# Designing a nanobody against a molybdopterin synthase sulfur carrier

The target is the sulfur carrier subunit of molybdopterin synthase from Chloroflexota, a small protein that supplies sulfur for molybdenum cofactor synthesis. The site covers its first two strands, nearby loops and one face of a helix.

Target sequence: MIKITIKFFAKIKEDIGHNEIELLLKSPTRISKVLEIISKDFGVDINSRKNYMYAKNLEYCKTSEILEDKDELAIIPPVSGGNQ

Starting nanobody: EVQLVESGGRLVRTGGSLRLSCAASGFTFSINAMGWFRQAPGKEREVVAAISISEGTTWHADSVKGRFTISRDNAKNTVYLQMNSLKPEDTAVYYCAASVRPTFSLHRPDYWGQGTQVTVSS

Here is the predicted structure of the unmutated complex.
């Protein structure tokens, strides 16, 4: 088993109701599987949505990547990128 | 619908050993994982060890690796925490917890026991 921390930001944090959670998972587990599980558990659609970005240990990553023990996963909604 | 009862907590000397037990009853077939948490006075409750019921795989916090071992007797619906080389810092109320979900959410396990006190004296 592995222990991971998931950090939520902006609207996701508000929808989930927590700034972070800790999970014990099977190994190996992909980020995409974790997004599916927590979307279901919290009733919030965060599963591979839109222009969301993900960071594993402060480095941007793809949802196809494998999680390891003590990994931190950040779920980052898109920031404004317009001509402001 | 699941009940968890811890036992075995007592006063022990530094360097001593102790085994905690957590017996599960009720709808135990739904349990996917069990674990031990502890809470020292003035501190937040923290996970110590966990075991997957279906796979038998374990996890231990770094502060207890090599000293504590979680194990399970599936026939008795009981998990154990073998605690060796005990230190005063291990003094806490120890709680058993269970998850009926595919993951073990450490912020909110589905079921808790009432706790058992472990005190490690100098």
């Amino acid at each position: 088993m592995i222990k991971i921390t998931i950090k939520f930001f902006a609207k996701i944090k508000e929808d989930i109701g927590h700034n972070e959670i800790e999970l014990l998972l099977k190994s190996p587990t992909r980020i995409s599987k974790v997004l599916e599980i927590i979307s279901k558990d919290f009733g919030v659609d965060i599963n591979s949505r839109k222009n969301y970005m993900y960071a594993k240990n402060l480095e941007y990553c793809k949802t196809s990547e494998i999680l390891e023990d003590k990994d931190e996963l950040a779920i980052i909604p898109p920031v404004s990128g317009g001509n402001q | 619908e699941v009940q968890l009862v811890e036992s075995g907590g007592r006063l022990v000397r530094t360097g001593g050993s102790l085994r905690l037990s957590c017996a599960a009853s009720g709808f135990t077939f739904s349990i996917n994982a069990m674990g031990w948490f502890r809470q020292a006075p003035g501190k937040e409750r923290e996970v110590v060890a966990a075991i997957s019921i279906s796979e038998g795989t374990t996890w231990h916090a770094d502060s207890v690796k090599g000293r504590f071992t979680i194990s399970r007797d599936n026939a008795k619906n009981t998990v154990y925490l073998q605690m060796n080389s005990l230190k005063p810092e291990d003094t806490a109320v120890y709680y058993c917890a269970a998850s009926v979900r595919p993951t073990f959410s450490l912020h909110r396990p589905d079921y808790w026991g009432q706790g058992t006190q472990v005190t490690v004296s100098s």

All structures and outcomes here come from computer prediction, with no laboratory measurement behind them. Numbering runs sequentially along each chain rather than following an antibody scheme. Every mutation is in the nanobody and is judged against the working design, meaning the best one so far.

## 1. Ala50Val, Ile51Asn and Ser52Thr

In CDR2, Ser52 rests against target Met1. Ala50 and Ile51 only graze that methionine, and Ala50 also brushes target Leu24. With all three mutated, predicted binding is much weaker. No reliable complex emerges, so contacts cannot show which mutation is responsible.

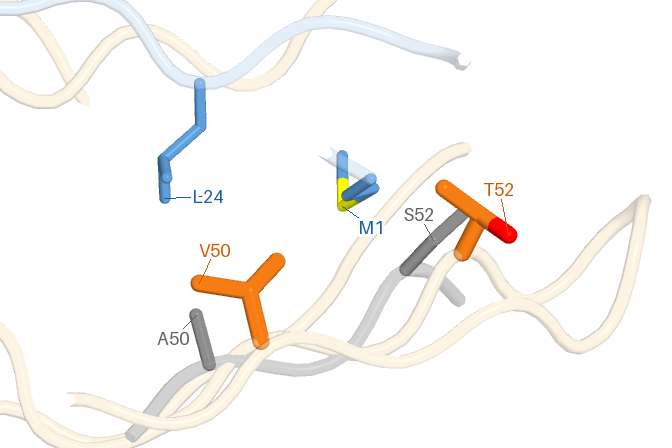
Ala50Val and Ser52Thr beside target Met1 and Leu24, with old side chains gray, new ones orange and target residues blue. Dashes in these pictures mark polar contacts in a single prediction; the text counts only contacts that most of the models share.

## 2. Trp59Ser

Trp59 in CDR2 lies across target Met1, Ile2, Lys3 and Leu24 and hydrogen bonds to target Asp69. Serine here is predicted to be highly damaging, and the nanobody no longer has a well-defined placement. Such a small side chain probably cannot replace the broad surface of the indole ring.

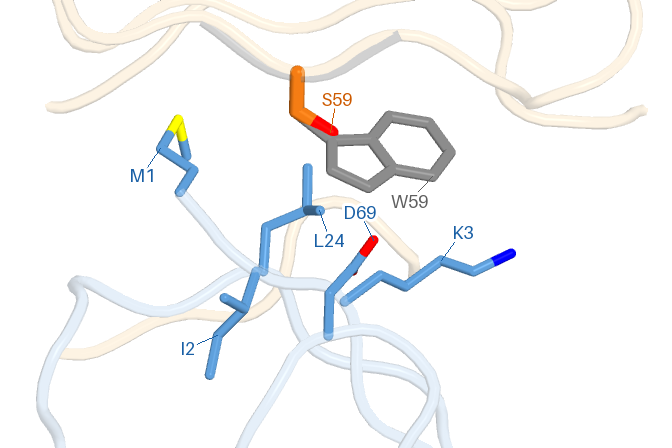
Trp59Ser, overlaid on the earlier design's pose, with target Met1, Ile2, Lys3, Leu24 and Asp69.

## 3. Leu106His

Leu106 in CDR3 sits against target Lys3, Glu22 and Leu24, and its backbone hydrogen bonds to that of Glu22. With histidine, predicted affinity decreases sharply. The binding geometry becomes uncertain, but a rigid, polar ring may fit poorly where leucine meets the hydrocarbon parts of these side chains.

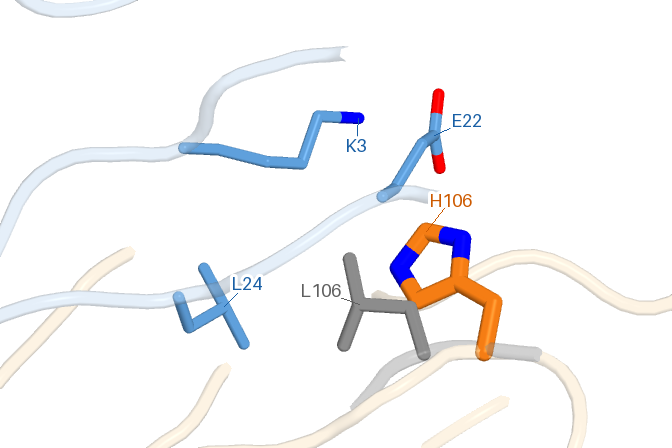
Leu106His with target Lys3, Glu22 and Leu24.

## 4. Ile51Leu, Trp59Pro and Leu106Trp

Ile51 skims target Met1, while Trp59 and Leu106 both cover target Lys3 and Leu24. Mutating them together is expected to hurt badly and yields no dependable complex. Losing the indole at 59, putting proline into a strand and crowding position 106 are all plausible causes.

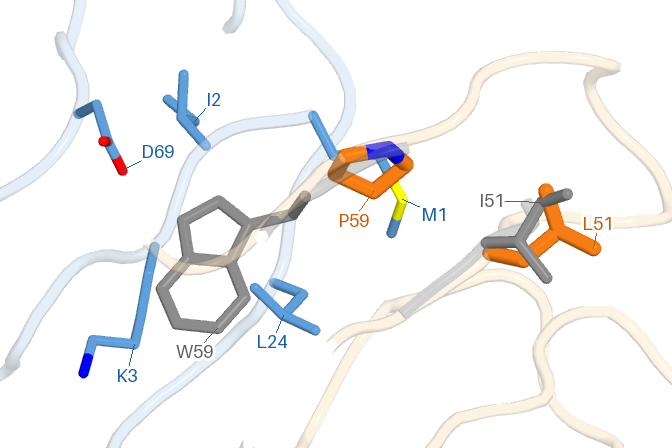
Trp59Pro and Ile51Leu, overlaid on the earlier design's pose, with target Met1, Ile2, Lys3, Leu24 and Asp69.

## 5. Thr57Val, Trp59Asn and Ser105Ile

Thr57 in CDR2 lightly touches target Met1, where Trp59 also packs. Ser105 in CDR3 just reaches target Glu22, Leu23 and Asp41. Predicted binding is weaker for this combination, and its placement is unreliable. Design 2 makes the missing tryptophan a reasonable suspect. The starting nanobody remains the working design.

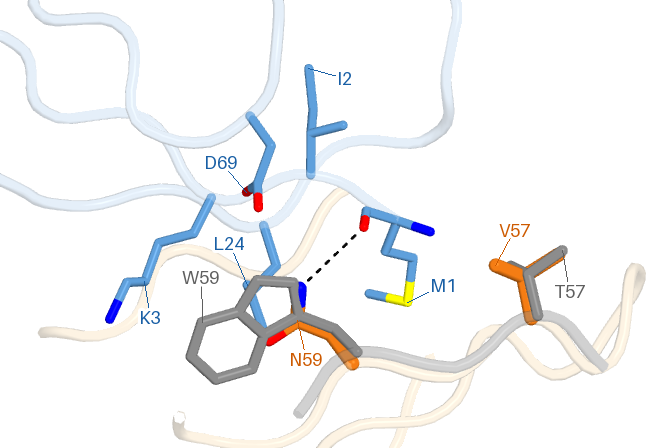
Trp59Asn and Thr57Val with target Met1, Ile2, Lys3, Leu24 and Asp69.

## 6. Thr103Ala

Thr103 in CDR3 leans on target Leu25 and on Ile37 of the target helix. Trimming it to alanine makes predicted binding much stronger, and this becomes the working design.

Ala103 contacts target Leu23 and Ile37, while nanobody Ala50 now packs against target Met1. A lone methyl group probably settles into this hydrophobic spot more easily than a branched side chain with a hydroxyl to satisfy.

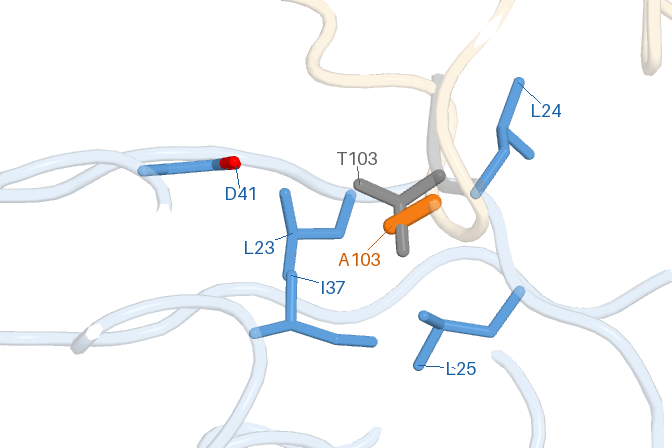
Thr103Ala with target Leu23, Leu24, Leu25, Ile37 and Asp41.

## 7. Phe104Leu

Phe104 in CDR3 lies against target Leu24, and their backbones hydrogen bond. Predicted affinity decreases with leucine, so this design is set aside. Leu104 keeps both interactions, and nanobody Thr58 even gains a backbone hydrogen bond with target Met1, so the contacts do not explain the decline.

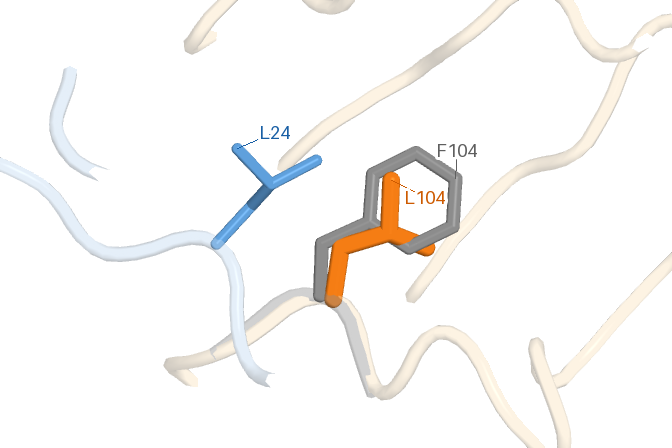
Phe104Leu with target Leu24.

## 8. Phe104Leu, Ser105Tyr and Arg108Asn

Within CDR3, Phe104 pairs with target Leu24, Ser105 grazes target Glu22, Leu23 and Asp41, and Arg108 has no consistent partner. Together the mutations are predicted to be highly advantageous, and all three join Ala103 in the working design.

Tyr105 spans from target Ile21 and Leu23 on the strand to Ile38, Asp41 and Phe42 on the helix, hydrogen bonding to Asp41. Leu104 keeps its pairing, and Asn108 makes no lasting contact. Nanobody Thr58 bonds to the backbone of target Met1, Ala103 trades target Ile37 for Leu25, and nanobody Arg101 loses a salt bridge with target Asp41.

Tyrosine is the likeliest contributor, since its ring can fill the hydrophobic groove while its hydroxyl meets the acid. It is never tried alone, however, so the gain belongs to the combination.

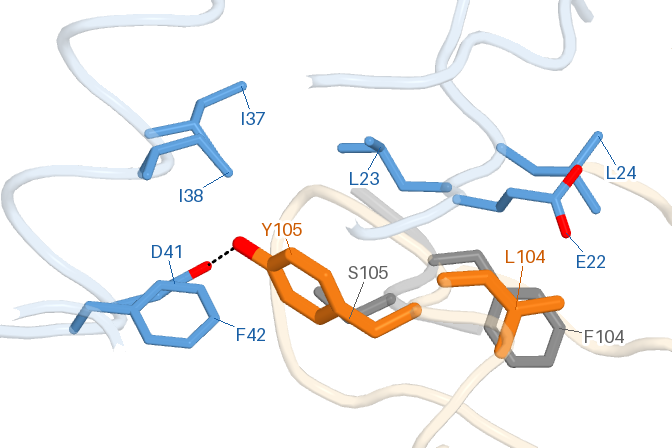
Ser105Tyr and Phe104Leu with target Glu22, Leu23, Leu24, Ile37, Ile38, Asp41 and Phe42.

## 9. Ser54Pro

Ser54 in CDR2 hydrogen bonds to target Lys26. Proline is predicted to be tolerated, but brings no advantage and is not kept. It hardly reaches the lysine, which instead gains packing from nanobody Ser52, a hydrogen bond from the Ile53 backbone and a salt bridge from Glu55. These neighbors may make up for the lost bond.

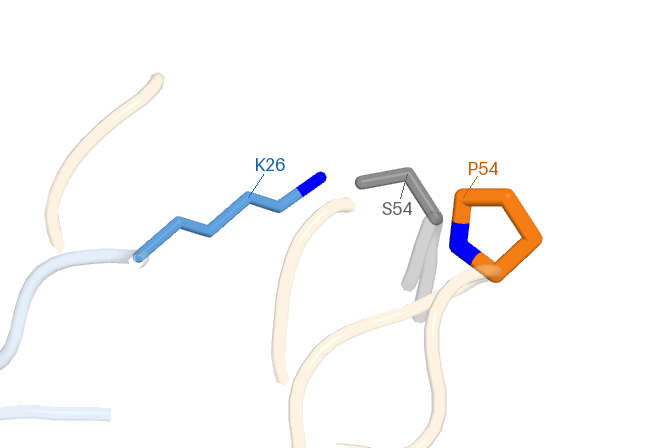
Ser54Pro with target Lys26.

## 10. Ser52Gly

This mutation removes the side chain that Ser52 rests on target Met1. Predicted binding is about the same, and the working design stands. Gly52 only brushes the methionine, and nanobody Ser54 and Glu55 let go of target Lys26, which suggests that these contacts contribute little.

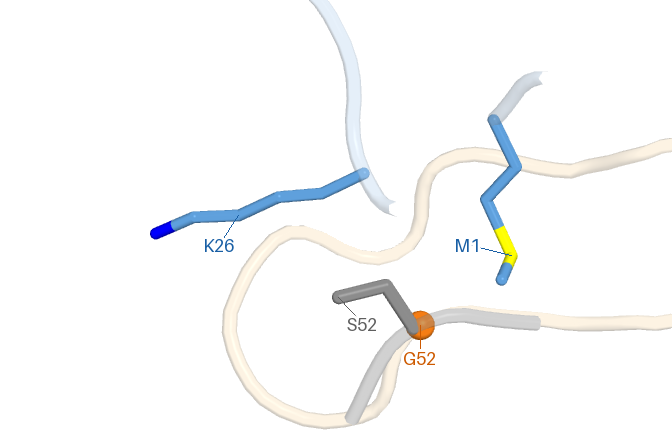
Ser52Gly with target Met1 and Lys26.

## 11. Glu55Asp, Tyr105Leu and His107Lys

Glu55 lies against target Lys26, Tyr105 fills the groove between strand and helix, and His107 in CDR3 contacts target His18 and Ile21. Replacing all three decreases predicted affinity greatly.

Asp55 forms a salt bridge with the lysine, but Leu105 retains only target Leu23, and Lys107 finds no stable partner. The new charge pair apparently cannot pay for the lost CDR3 packing.

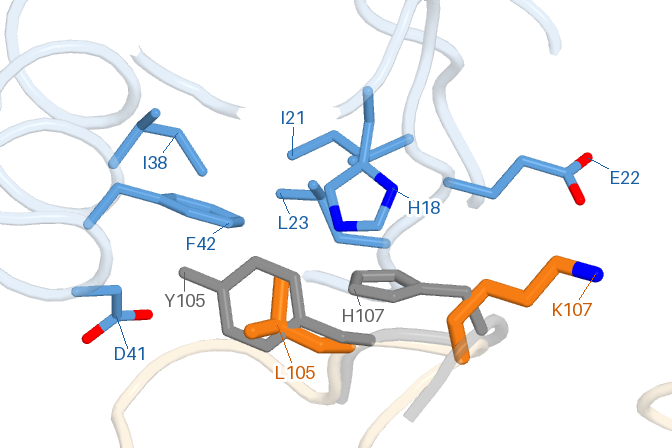
Tyr105Leu and His107Lys with target His18, Ile21, Glu22, Leu23, Ile38, Asp41 and Phe42.

## 12. Ser54Gln

Glutamine replaces the serine that hydrogen bonds to target Lys26. Predicted affinity is essentially unchanged, so serine stays. Gln54 makes no persistent contact, and nanobody Ala103 slips off target Leu25. Again, the hydrogen bond from position 54 looks dispensable.

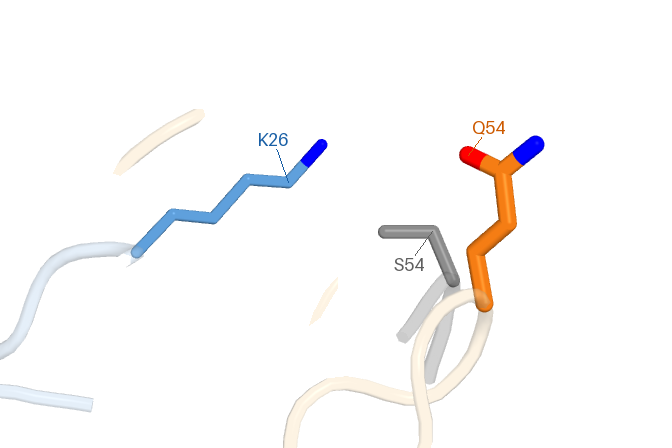
Ser54Gln with target Lys26.

## 13. Ile51Glu, Thr57Val and Tyr105Trp

Ile51 and Thr57 both skim target Met1, while Tyr105 occupies the groove. This set of mutations is expected to hurt severely.

Trp105 nevertheless keeps the tyrosine's contacts and adds target Ile37, Val57 packs against Met1, and Glu51 still grazes it. Elsewhere, nanobody Thr58, Arg101 and Ala103 lose their hold on target Met1, Asp41 and Leu25, respectively. The larger ring may shift the nanobody, or a charge at the normally inward-facing position 51 may disturb CDR2. This design cannot separate the two.

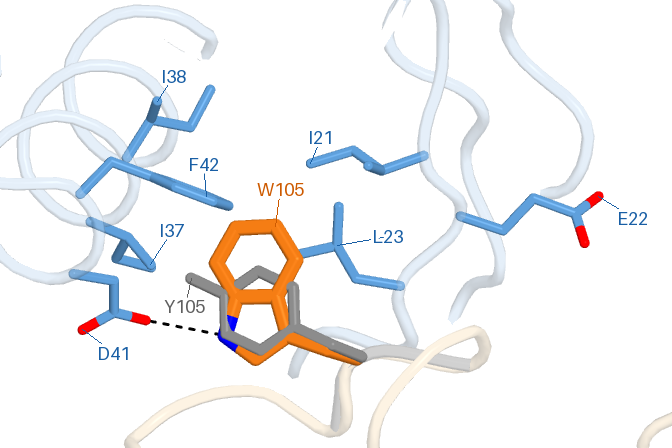
Tyr105Trp with target Ile21, Glu22, Leu23, Ile37, Ile38, Asp41 and Phe42.

## 14. Trp59Val

Trp59 still covers target Met1, Ile2, Lys3 and Leu24 and bonds to Asp69. Valine is predicted to be damaging. Of those partners it keeps only Met1 and Leu24.

Nanobody Thr57 gains a hydrogen bond to the Met1 backbone, but the Thr58, Arg101 and Ala103 contacts lost in design 13 go here too. Nanobody Lys65 also approaches the like-charged target Lys70. Hydrophobicity alone seems insufficient at 59 without the indole's reach.

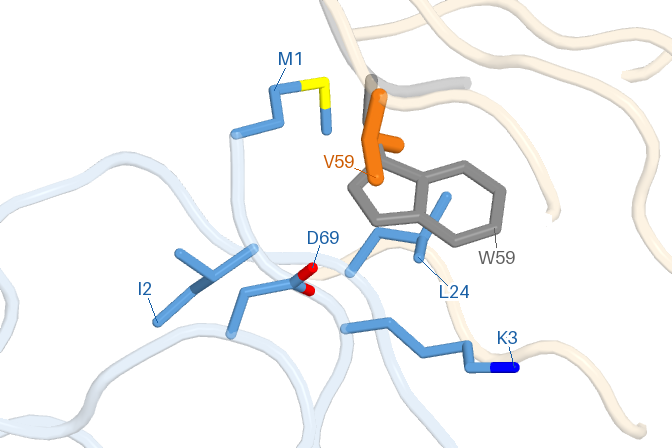
Trp59Val with target Met1, Ile2, Lys3, Leu24 and Asp69.

## 15. Glu55Gln

Glu55 rests against target Lys26, and glutamine offers a similar shape without the charge. The mutation is predicted to be tolerated, though it is not carried forward. Gln55 also packs against the lysine, so the negative charge appears unnecessary.

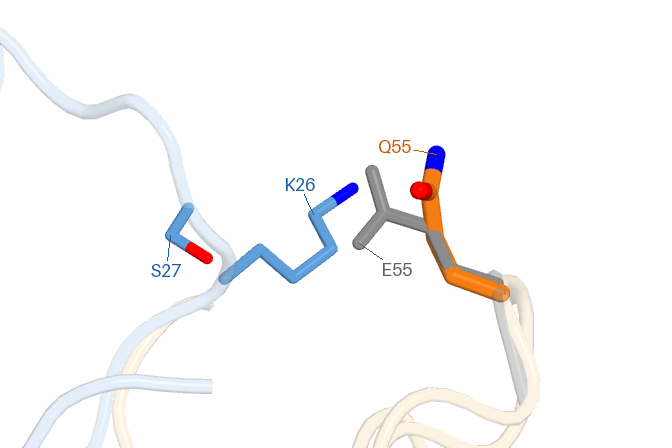
Glu55Gln with target Lys26 and Ser27.

## 16. Leu106Asp

Aspartate replaces the leucine lying among target Lys3, Glu22 and Leu24. Predicted binding is weaker.

Asp106 keeps the backbone bond and packing with Glu22 and forms a salt bridge with Lys3, while nanobody Val47 now contacts target Lys3 and Leu24. However, the new carboxylate sits close to that of Glu22. Repulsion and the cost of partly burying a charge probably outweigh the salt bridge.

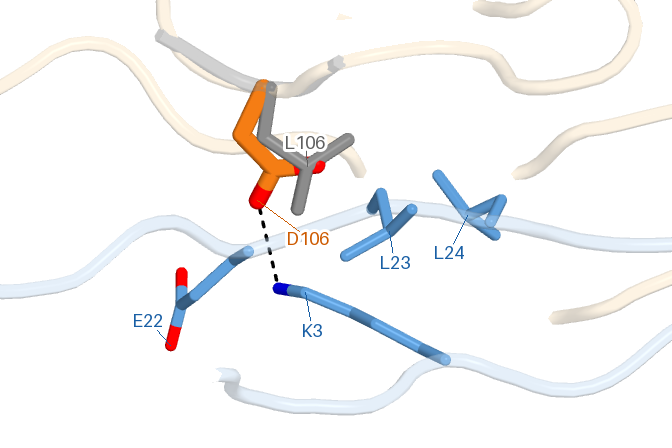
Leu106Asp with target Lys3, Glu22, Leu23 and Leu24.

## 17. Leu106Val

The same leucine, touching target Lys3, Glu22 and Leu24, now becomes valine. Predicted affinity holds roughly steady, and leucine is retained.

Val106 keeps the backbone bond and packing with Glu22. Nanobody Val47 picks up target Lys3 and Leu24, and nanobody Ala50 also meets Leu24. Neighbors can apparently cover for a shorter side chain, which points to polarity as aspartate's problem.

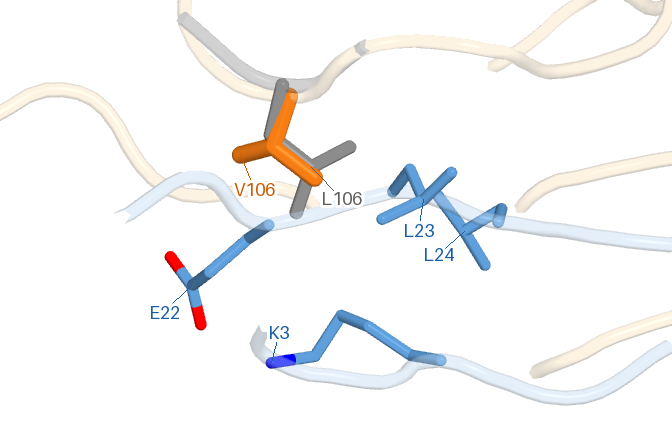
Leu106Val with target Lys3, Glu22, Leu23 and Leu24.

## 18. Glu55Asp, Tyr105Arg and His107Gln

Glu55 contacts target Lys26, Tyr105 bridges strand and helix, and His107 meets target His18 and Ile21. With these three mutations, predicted affinity decreases.

Asp55 scarcely reaches the lysine. Arg105 hydrogen bonds to target His18 and lies along Leu23 and Phe42, while Gln107 packs against and hydrogen bonds to target Glu22. The new polar contacts probably fail to replace the packing of the two rings.

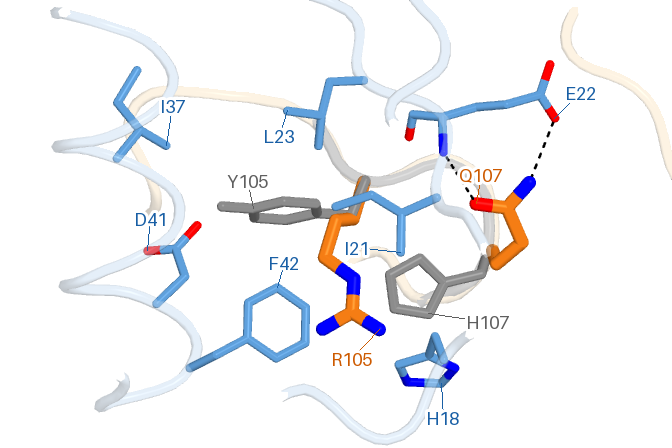
Tyr105Arg and His107Gln with target His18, Ile21, Glu22, Leu23, Ile37, Asp41 and Phe42.

## 19. Ala103Thr, Leu104Phe and Tyr105Ser

Ala103 touches target Leu23 and Leu25, Leu104 pairs with target Leu24, and Tyr105 sits in the groove. Returning all three to their starting residues makes predicted binding much weaker.

Thr103 moves back to target Leu25 and Ile37, Phe104 keeps the pairing, and Ser105 merely skims target Glu22 and Leu23. Nanobody Arg101 regains its salt bridge with target Asp41, but CDR2 loses contacts with target Met1 and Lys26. Only Arg108Asn remains, so it is unlikely to explain the gain in design 8 by itself.

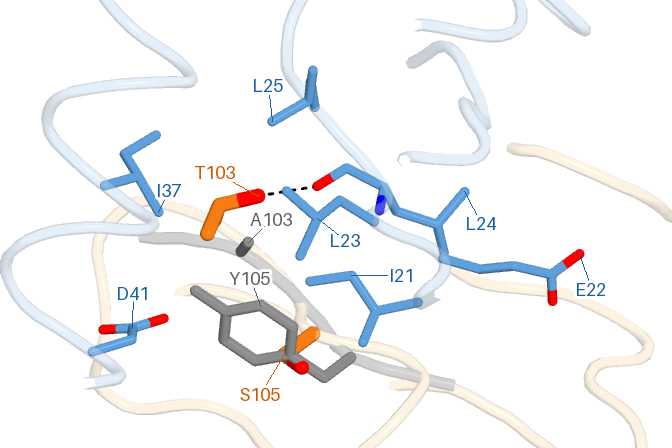
Tyr105Ser and Ala103Thr with target Ile21, Glu22, Leu23, Leu24, Leu25, Ile37 and Asp41.

## What this target wants from a binder

The best overall is design 8, carrying Thr103Ala, Phe104Leu, Ser105Tyr and Arg108Asn. Its predicted binding is much stronger than the starting nanobody's, and its interface is modelled with confidence.

Final nanobody: EVQLVESGGRLVRTGGSLRLSCAASGFTFSINAMGWFRQAPGKEREVVAAISISEGTTWHADSVKGRFTISRDNAKNTVYLQMNSLKPEDTAVYYCAASVRPALYLHNPDYWGQGTQVTVSS

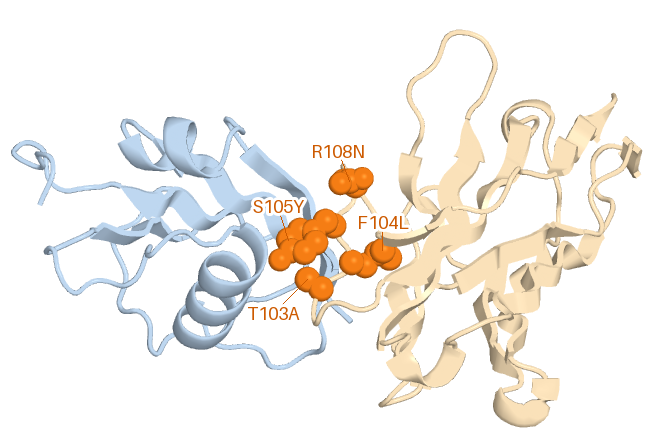
The whole final complex, with the target pale blue, the nanobody pale orange and side chains that differ from the start as orange spheres.

The predictions favor a CDR3 whose backbone at 104 and 106 pairs with target Leu24 and Glu22. Along that stretch they favor a small alanine at 103, tyrosine reaching across the hydrophobic groove to target Asp41 at 105, and a modest aliphatic residue, leucine or valine, at 106. The support for Tyr105, and for keeping His107, comes only from combined mutations. Leu104 belongs to the best combination but is unfavorable alone.

In CDR2, the predictions favor tryptophan at 59, covering the target's N-terminal residues and Leu24. Positions 52, 54 and 55 accept the single mutations tried, with no predicted gain. The things to avoid are a smaller residue at 59, histidine or aspartate at 106, and giving up hydrophobic packing for an extra salt bridge or hydrogen bond.